The target is a 3'-5' exonuclease from Bacillales, possibly a single domain of the protein. Its site is made mostly of loops, with small contributions from a strand and a helix.

Target sequence: MELYNGKVVCPRCDGNGLIGKHKVEDLKIIIYICDECDASWLDEDVSLDRFQDLTTFLETRGIKYKDAQIVDLGYGWFKT

Starting antibody Fv: VH: QVQLVQSGAEVKKPGASVKVSCKASGYTDDRLIINWVRQAPGQGLEWMGLIRGDVGMINYAQKLQGRVTMTTDTSTSTAYMELRSLRSDDTAVYYCARFDRRTMTYYWGQGTLVTVSS VL: DIQMTQSPSSLSASVGDRVTITCKASQNISIQLGWYQQKPGKAPKRLIYSASTLLSGVPSRFSGSGSGTEFTLTISNLQPEDFATYYCQQYYRLPKTFGQGTKLEIK

A model of the two together, with the target as the first chain:
Amino acid sequence: MELYNGKVVCPRCDGNGLIGKHKVEDLKIIIYICDECDASWLDEDVSLDRFQDLTTFLETRGIKYKDAQIVDLGYGWFKT
Amino acid sequence: QVQLVQSGAEVKKPGASVKVSCKASGYTDDRLIINWVRQAPGQGLEWMGLIRGDVGMINYAQKLQGRVTMTTDTSTSTAYMELRSLRSDDTAVYYCARFDRRTMTYYWGQGTLVTVSS
Amino acid sequence: DIQMTQSPSSLSASVGDRVTITCKASQNISIQLGWYQQKPGKAPKRLIYSASTLLSGVPSRFSGSGSGTEFTLTISNLQPEDFATYYCQQYYRLPKTFGQGTKLEIK
Repeated sequence: MELYNGKVVCPRCDGNGLIGKHKVEDLKIIIYICDECDASWLDEDVSLDRFQDLTTFLETRGIKYKDAQIVDLGYGWFKT
Repeated sequence: QVQLVQSGAEVKKPGASVKVSCKASGYTDDRLIINWVRQAPGQGLEWMGLIRGDVGMINYAQKLQGRVTMTTDTSTSTAYMELRSLRSDDTAVYYCARFDRRTMTYYWGQGTLVTVSS
Repeated sequence: DIQMTQSPSSLSASVGDRVTITCKASQNISIQLGWYQQKPGKAPKRLIYSASTLLSGVPSRFSGSGSGTEFTLTISNLQPEDFATYYCQQYYRLPKTFGQGTKLEIK
């Protein structure tokens, strides 16, 4: 896991993206989403073998991407 | 489609500075994330650094730390790379590149030749 | 910084040949490696990401493999348009680093 000034760098998109913590209001769950490529994780273990595409994640749970109520909780979620 | 247009070729003397611009067009979000890569004549590619203008994230190659400054101007969708204290081995074509998440590849600028000679 | 070493530095081959280019990382980079093709006077073109995943539009005669510290690019049934210089690049850790390149020339 690579950090930039306490923010988590996305492993999928060549170091271009940062992973933000989010809440999906409809599901009342926490999801970690890359702001560049939309790779998504259900926990703080943001390894390449554990991500899902955000749209696929939502649709599998009955939520169309366009209808999702997703709250941005920021980039400072990772604590040592 | 995103298009990156760089400033024109420059000839500099050792000890001078150069500032190369990279203007993005066709860009539909406000995240200006630009990688800089250079290539000396007949040589390989060298990654110089990355800047994200939206959050002030900047990462430089260790070799260039202290001599390079990367900046952005979001009002004009333009990224800049300034290299100071130039020496002859800085002669290279300088490229800017923008990652495209849809295709997992890069849009590249046309390259800017910087020649450093006495 | 993570150093990337390619071999060979150059090679000659004929149309129809199979060639293999190797890239070795100075430390474990998982599968976070890309392969690029560059023709004279042009910007590089990405062929492969995540060690083995071909980009859309890249011919299936290109393949990549490896994980950890050793990676290969294989080109089967070489075509005239494949004669170019090839680079690996790690993006496991910033700063990103390229290999020194492998020039593939027509025999």

Numbering is sequential along each chain. Binder residues are marked VH or VL, and unmarked residues belong to the target. The site centers on the loop from P11 to L18, flanked by E2 and Y4 and by the acidic D35, E36 and D38.

All structures and outcomes here are computed, not measured. Each candidate is compared with the parent sequence, meaning the best design up to that point.

## Candidate 1

VH T105S is favored by the calculation. This CDR-H3 position makes no lasting contact with the target as either threonine or serine. Elsewhere, VH R31 gains a salt bridge with E36, so the benefit of dropping a methyl group may be indirect. The swap enters the parent sequence.

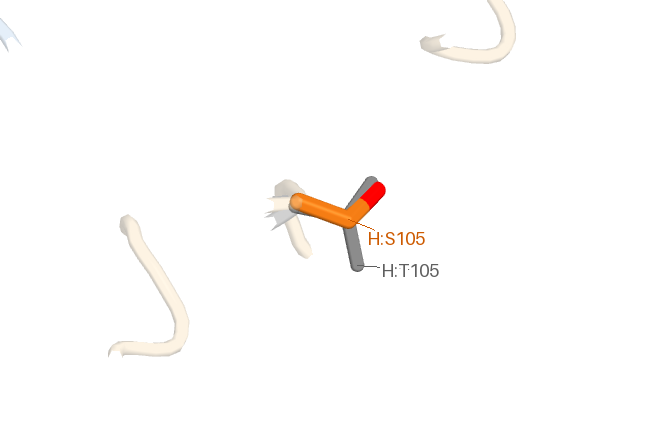
VH T105S, with the old side chain in gray and the new one in orange; target residues are blue in these close-ups, but none is near enough to appear here. In every panel, a dashed line is a polar contact in that particular model; some don't hold up in repeat predictions, and the text doesn't count them.

## Candidate 2

Together, VH V55L, VH F99M and VL K96R are expected to hurt. In the parent sequence, VH V55 grazes L18 and Y75, VH F99 lies against C13, D14, N16 and E36, and VL K96 hydrogen bonds to the D14 backbone. The candidate has no reliable docked position. Losing a flat ring against the central loop could matter, but no swap can be singled out, and none is kept.

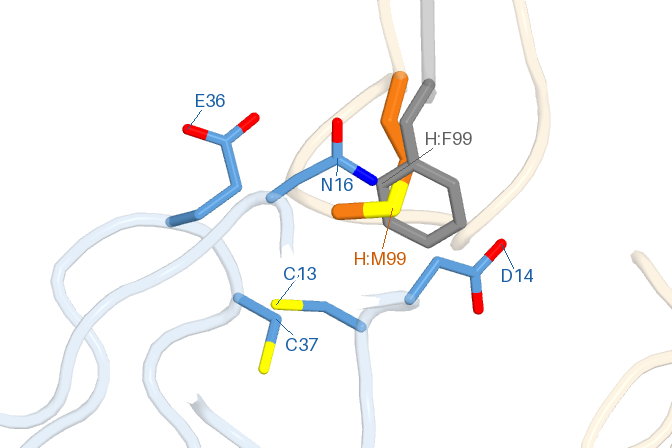
VH F99M beside C13, D14, N16, E36 and C37.

## Candidate 3

The combination of VH L50G, VH R52K and VH I58Y is disfavored, and the parent sequence stands. All sit in CDR-H2, where VH L50 rests on N16 and VH I58 makes a backbone hydrogen bond to Y4. VH R52 bonds to the N16 backbone, leans on L18 and pairs with D35. The candidate cannot be placed with certainty, perhaps because glycine and lysine give N16 less support.

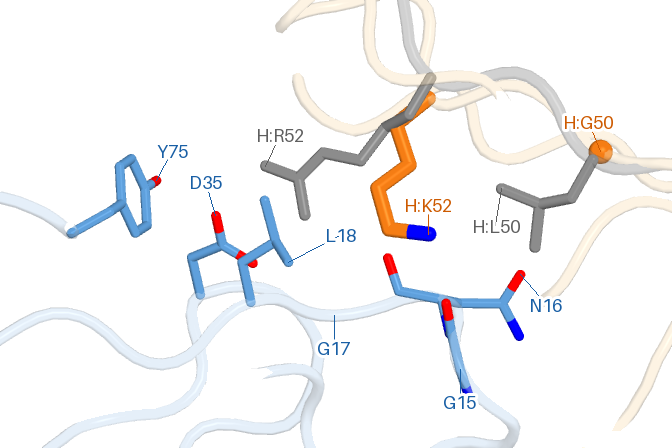
VH R52K and VH L50G laid onto the parent's pose, near G15, N16, G17, L18 and D35.

## Candidate 4

VH Y106L is expected to hurt. The CDR-H3 tyrosine hydrogen bonds to D14 and N16 and also presses against D14. Leucine has neither the ring nor the hydroxyl, a plausible reason why no dependable binding geometry emerges. Tyrosine stays.

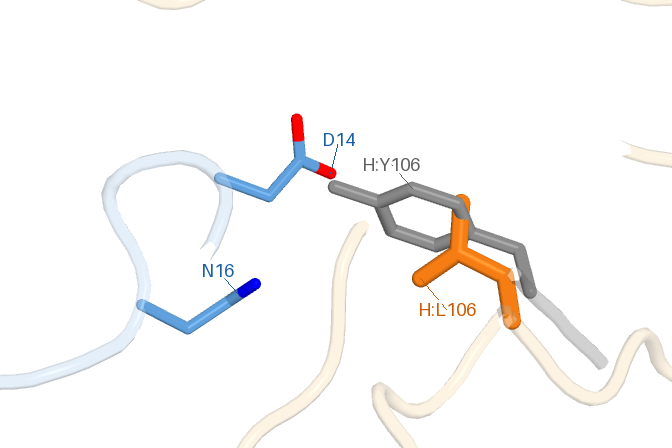
VH Y106L next to D14 and N16.

## Candidate 5

The calculation disfavors VH I58S, and it is dropped. Isoleucine reaches Y4 through a backbone hydrogen bond that serine could also make, so the contacts do not explain why the docking becomes uncertain. The branched side chain may help hold CDR-H2 in shape.

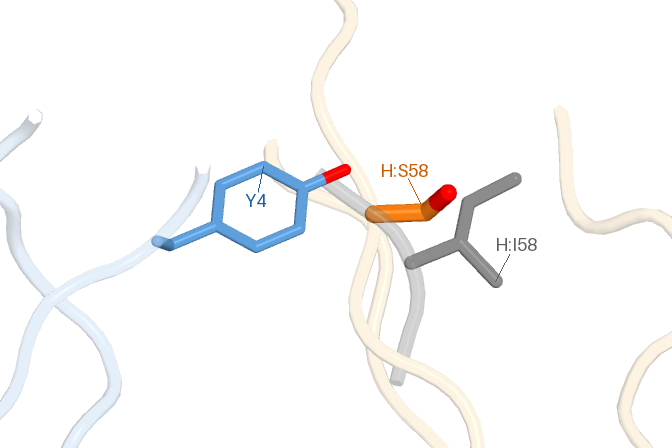
VH I58S with Y4.

## Candidate 6

VH R52L, VH Y106F and VL I31L are strongly disfavored as a set. Leucine at VH 52 cannot reproduce the salt bridge to D35 or a side-chain bond to N16, and phenylalanine at VH 106 lacks the hydroxyl for D14 and N16. VL I31, in CDR-L1, lies against L48 in the parent sequence. No convincing complex is predicted, possibly because the central loop loses polar partners. None of the swaps is retained.

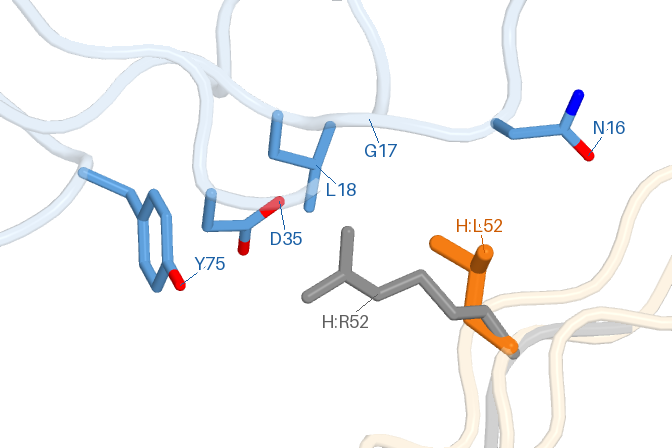
VH R52L laid onto the parent's pose, near N16, G17, L18, D35 and Y75.

## Candidate 7

Combining VH G56W, VH R101L and VH Y106H is expected to hurt considerably. VH G56 bonds to Y4 through its backbone, and VH R101 bonds to the E36 backbone, touches E36 and C37, and pairs with D38. Tryptophan may crowd the first spot, leucine removes a charge suited to the second, and histidine may fall short of D14 and N16. With the docking unresolved, these remain guesses. The parent sequence is unchanged.

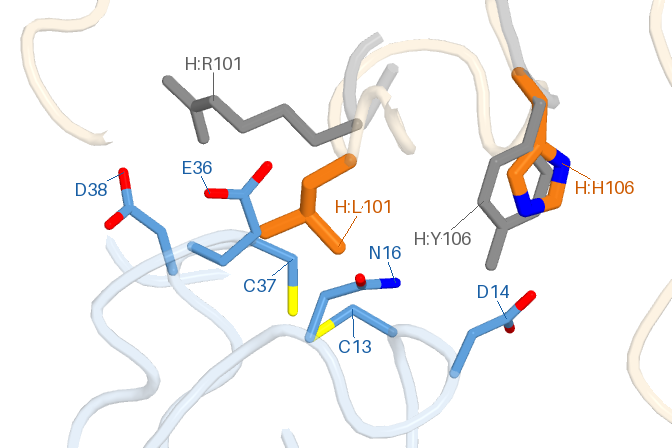
VH R101L and VH Y106H laid onto the parent's pose, near D14, N16, E36, C37 and D38.

## Candidate 8

VL Y91S is expected to help and is carried forward. Tyrosine at this CDR-L3 position only rests against D14, whereas serine keeps that contact and adds a hydrogen bond. The shorter side chain probably puts its hydroxyl where the aspartate can use it.

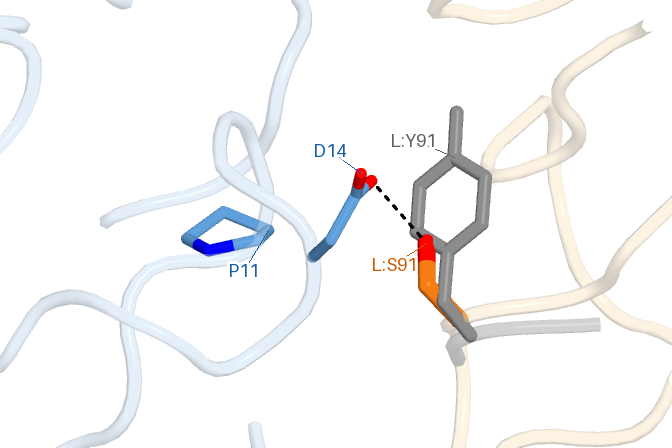
VL Y91S beside P11 and D14.

## Candidate 9

The calculation favors VH M104F. Methionine at this CDR-H3 position lies against R12, and phenylalanine covers both R12 and C37. A broad, rigid ring seems well suited to spanning these two target loops, and it joins the parent sequence.

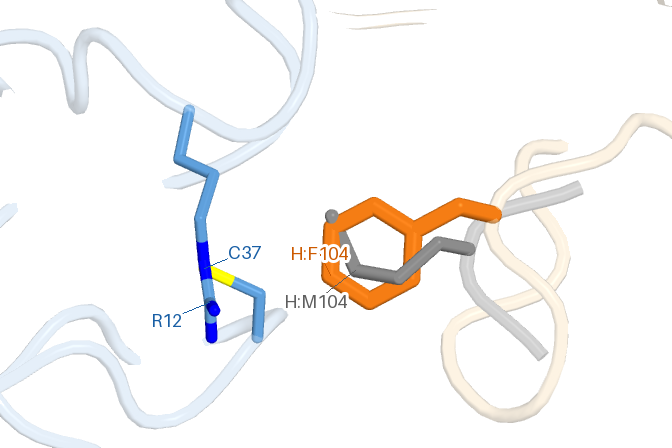
VH M104F with R12 and C37.

## Candidate 10

VH D100Q is favored and kept. Neither residue holds a steady contact with the target, but the surroundings shift. VH R102 gains a backbone-to-backbone hydrogen bond with E36 and contact with D38, and VH I33 now touches E36. Meanwhile VH R101 loses its bond to the E36 backbone, VL I31 leaves L48, and VL Q32 stops resting on P11. Removing a negative charge may let CDR-H3 settle differently against the acidic patch.

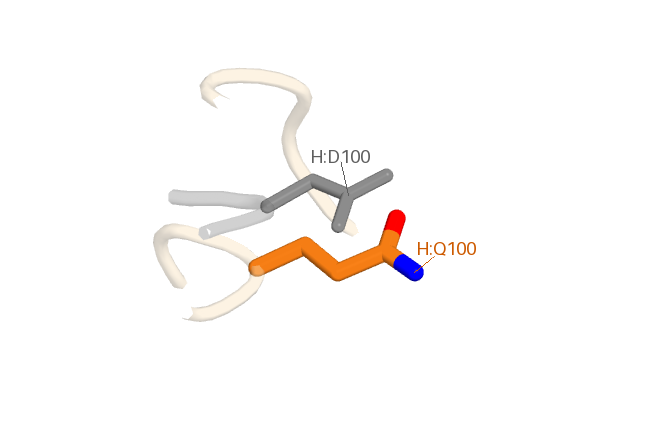
VH D100Q, with no target residue close enough to be drawn.

## Candidate 11

VH M57F, VH R101N and VH Y106F together are expected to hurt badly, and are discarded. In the parent sequence, VH M57 lies on Y4, VH R101 bonds to the D35 backbone and touches E36, and VH Y106 bonds to D14 and N16. The candidate finds no trustworthy placement. The lost charge and hydroxyl are plausible causes, though the swaps cannot be separated.

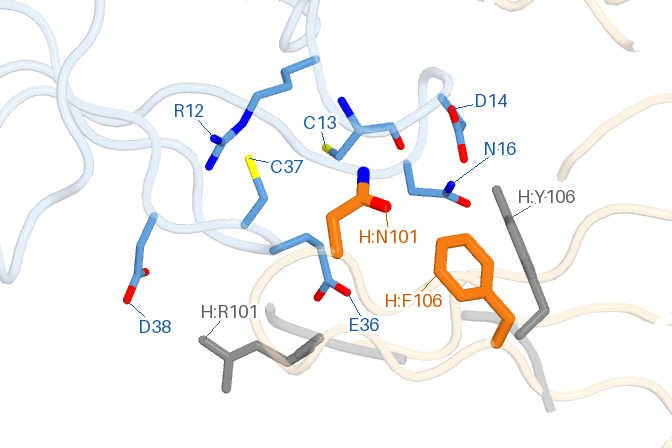
VH R101N and VH Y106F laid onto the parent's pose, near D14, N16, E36, C37 and D38.

## Candidate 12

The set VH L50W, VH G56L and VH R102F is disfavored. Tryptophan only brushes G15 where leucine sat against N16, and VH 56 loses its backbone bond to Y4. Phenylalanine at VH 102 touches C37 and D38 but gives up arginine's salt bridge with D38, hydrogen bond to Y65 and backbone bond with E36. Renewed VL contacts with P11 and L48 apparently do not compensate, and the parent sequence stays.

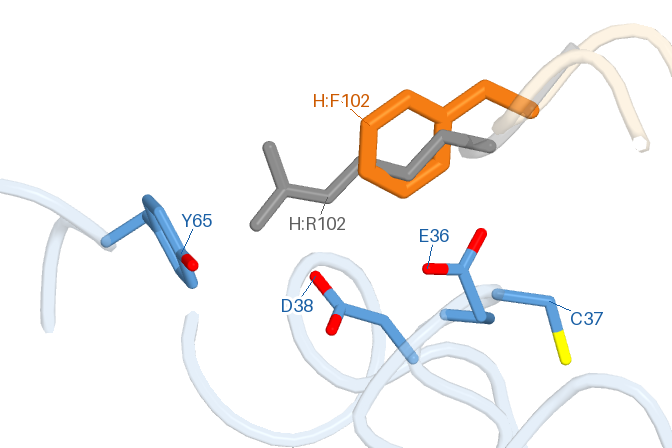
VH R102F among E36, C37, D38 and Y65.

## Candidate 13

With VH L50T, VH R102V and VL S91R, the design is heavily disfavored. The antibody docks differently: threonine only skims N16 and E36, and valine keeps none of the contacts of VH R102. VL R91 leaves D14 to bond to the E36 backbone, touch C37 and pair with D38. That new salt bridge seems a poor trade for the original arrangement, and the swaps are not adopted.

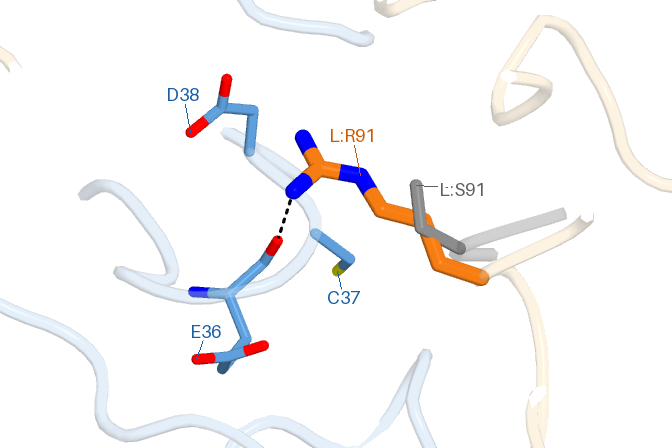
VL S91R near E36, C37 and D38, with the old binder laid onto the new pose.

## Candidate 14

VH R52K alone is expected to hurt substantially. Lysine forms salt bridges with D35 and E36 but loses arginine's bond to the N16 backbone and its contact with L18. VH L50 also comes off N16, and VH R31 and VH R98 lose salt bridges with D35 and E36, respectively. Charge alone appears insufficient here, probably because the longer, flat-ended arginine can engage both target loops at once. Arginine is retained.

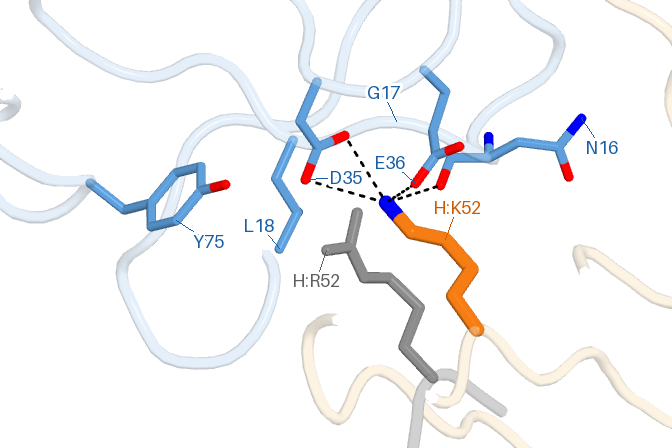
VH R52K beside N16, L18, D35 and E36.

## Candidate 15

VH F99W, VL I31S and VL P95R are favored as a group, and all are carried forward. Tryptophan keeps phenylalanine's contacts with C13, N16 and E36, reaches D14, and hydrogen bonds to E36, presumably through its ring NH. VL S31 just brushes L48, and VL 95 has no persistent contact before or after.

In the framework, VL Y36 gains a hydrogen bond to D14 and VL R46 closes against it. VH D54 no longer sits near the like-charged D35, though VH R98 loses its salt bridge with E36. Tryptophan makes the most visible change, but its share of the benefit is not isolated.

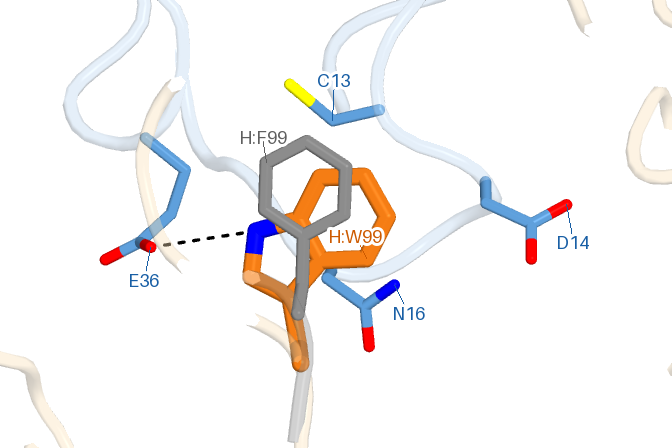
VH F99W against C13, D14, N16 and E36.

## Candidate 16

VH Y106F on its own is disfavored. Without the hydroxyl, the hydrogen bonds to D14 and N16 disappear and the ring only grazes N16. VH W99 and VL R46 stop pressing on D14, and VL Y36 loses its bond to it. The hydroxyl likely helps organize the pocket around D14, so tyrosine stays.

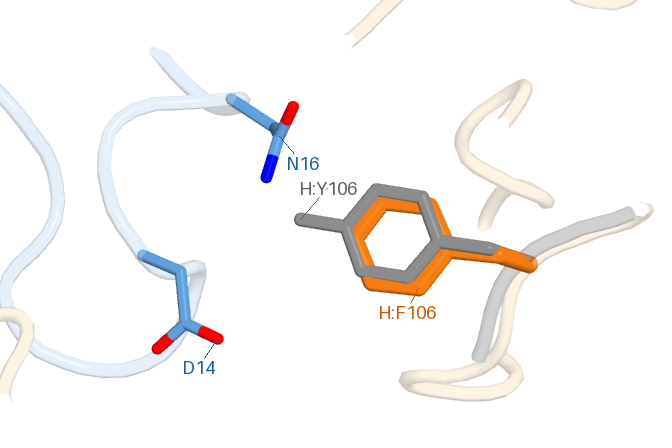
VH Y106F near D14 and N16.

## The resulting design

The best design overall is candidate 15, which carries VH F99W, VH D100Q, VH M104F, VH T105S, VL I31S, VL Y91S and VL P95R. The calculation favors it over the start by a wide margin and places it on the target with confidence.

Final sequence: VH: QVQLVQSGAEVKKPGASVKVSCKASGYTDDRLIINWVRQAPGQGLEWMGLIRGDVGMINYAQKLQGRVTMTTDTSTSTAYMELRSLRSDDTAVYYCARWQRRTFSYYWGQGTLVTVSS VL: DIQMTQSPSSLSASVGDRVTITCKASQNISSQLGWYQQKPGKAPKRLIYSASTLLSGVPSRFSGSGSGTEFTLTISNLQPEDFATYYCQQSYRLRKTFGQGTKLEIK

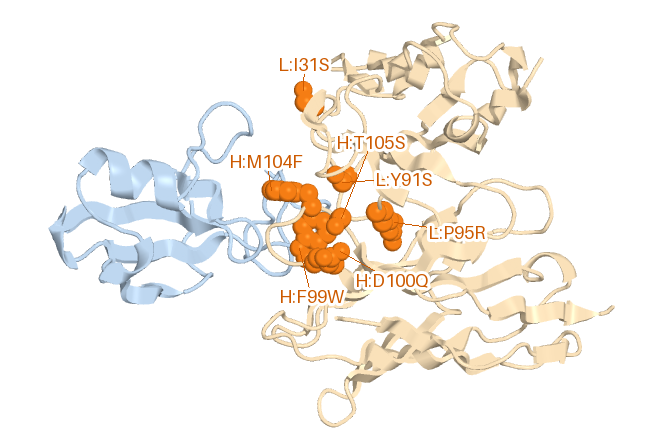
The whole final complex, with the target in pale blue, the binder in pale orange and side chains that differ from the start as orange spheres.

## What this target wants

The predictions favor surrounding D14 and N16 with hydrogen-bonding side chains. Tyrosine at VH 106 and serine at VL 91 have direct support from single swaps, and VH N35, VL Y36, VL R46 and VL K96 complete the modelled network. Aromatic rings are favored alongside it: phenylalanine at VH 104 across R12 and C37 and, less certainly, tryptophan at VH 99.

Toward the acidic D35, E36 and D38, the predictions favor arginine, most clearly at VH 52, and a neutral glutamine over aspartate at VH 100. The arginines at VH 101 and VH 102, leucine at VH 50 and glycine at VH 56 also look worth keeping, although they are replaced only in combinations. Y4 is held by the CDR-H2 backbone and by VH M57.

The calculation argues against removing the VH 106 hydroxyl, treating lysine as a stand-in for VH R52, or shrinking VH I58 to serine merely because its contact runs through the backbone.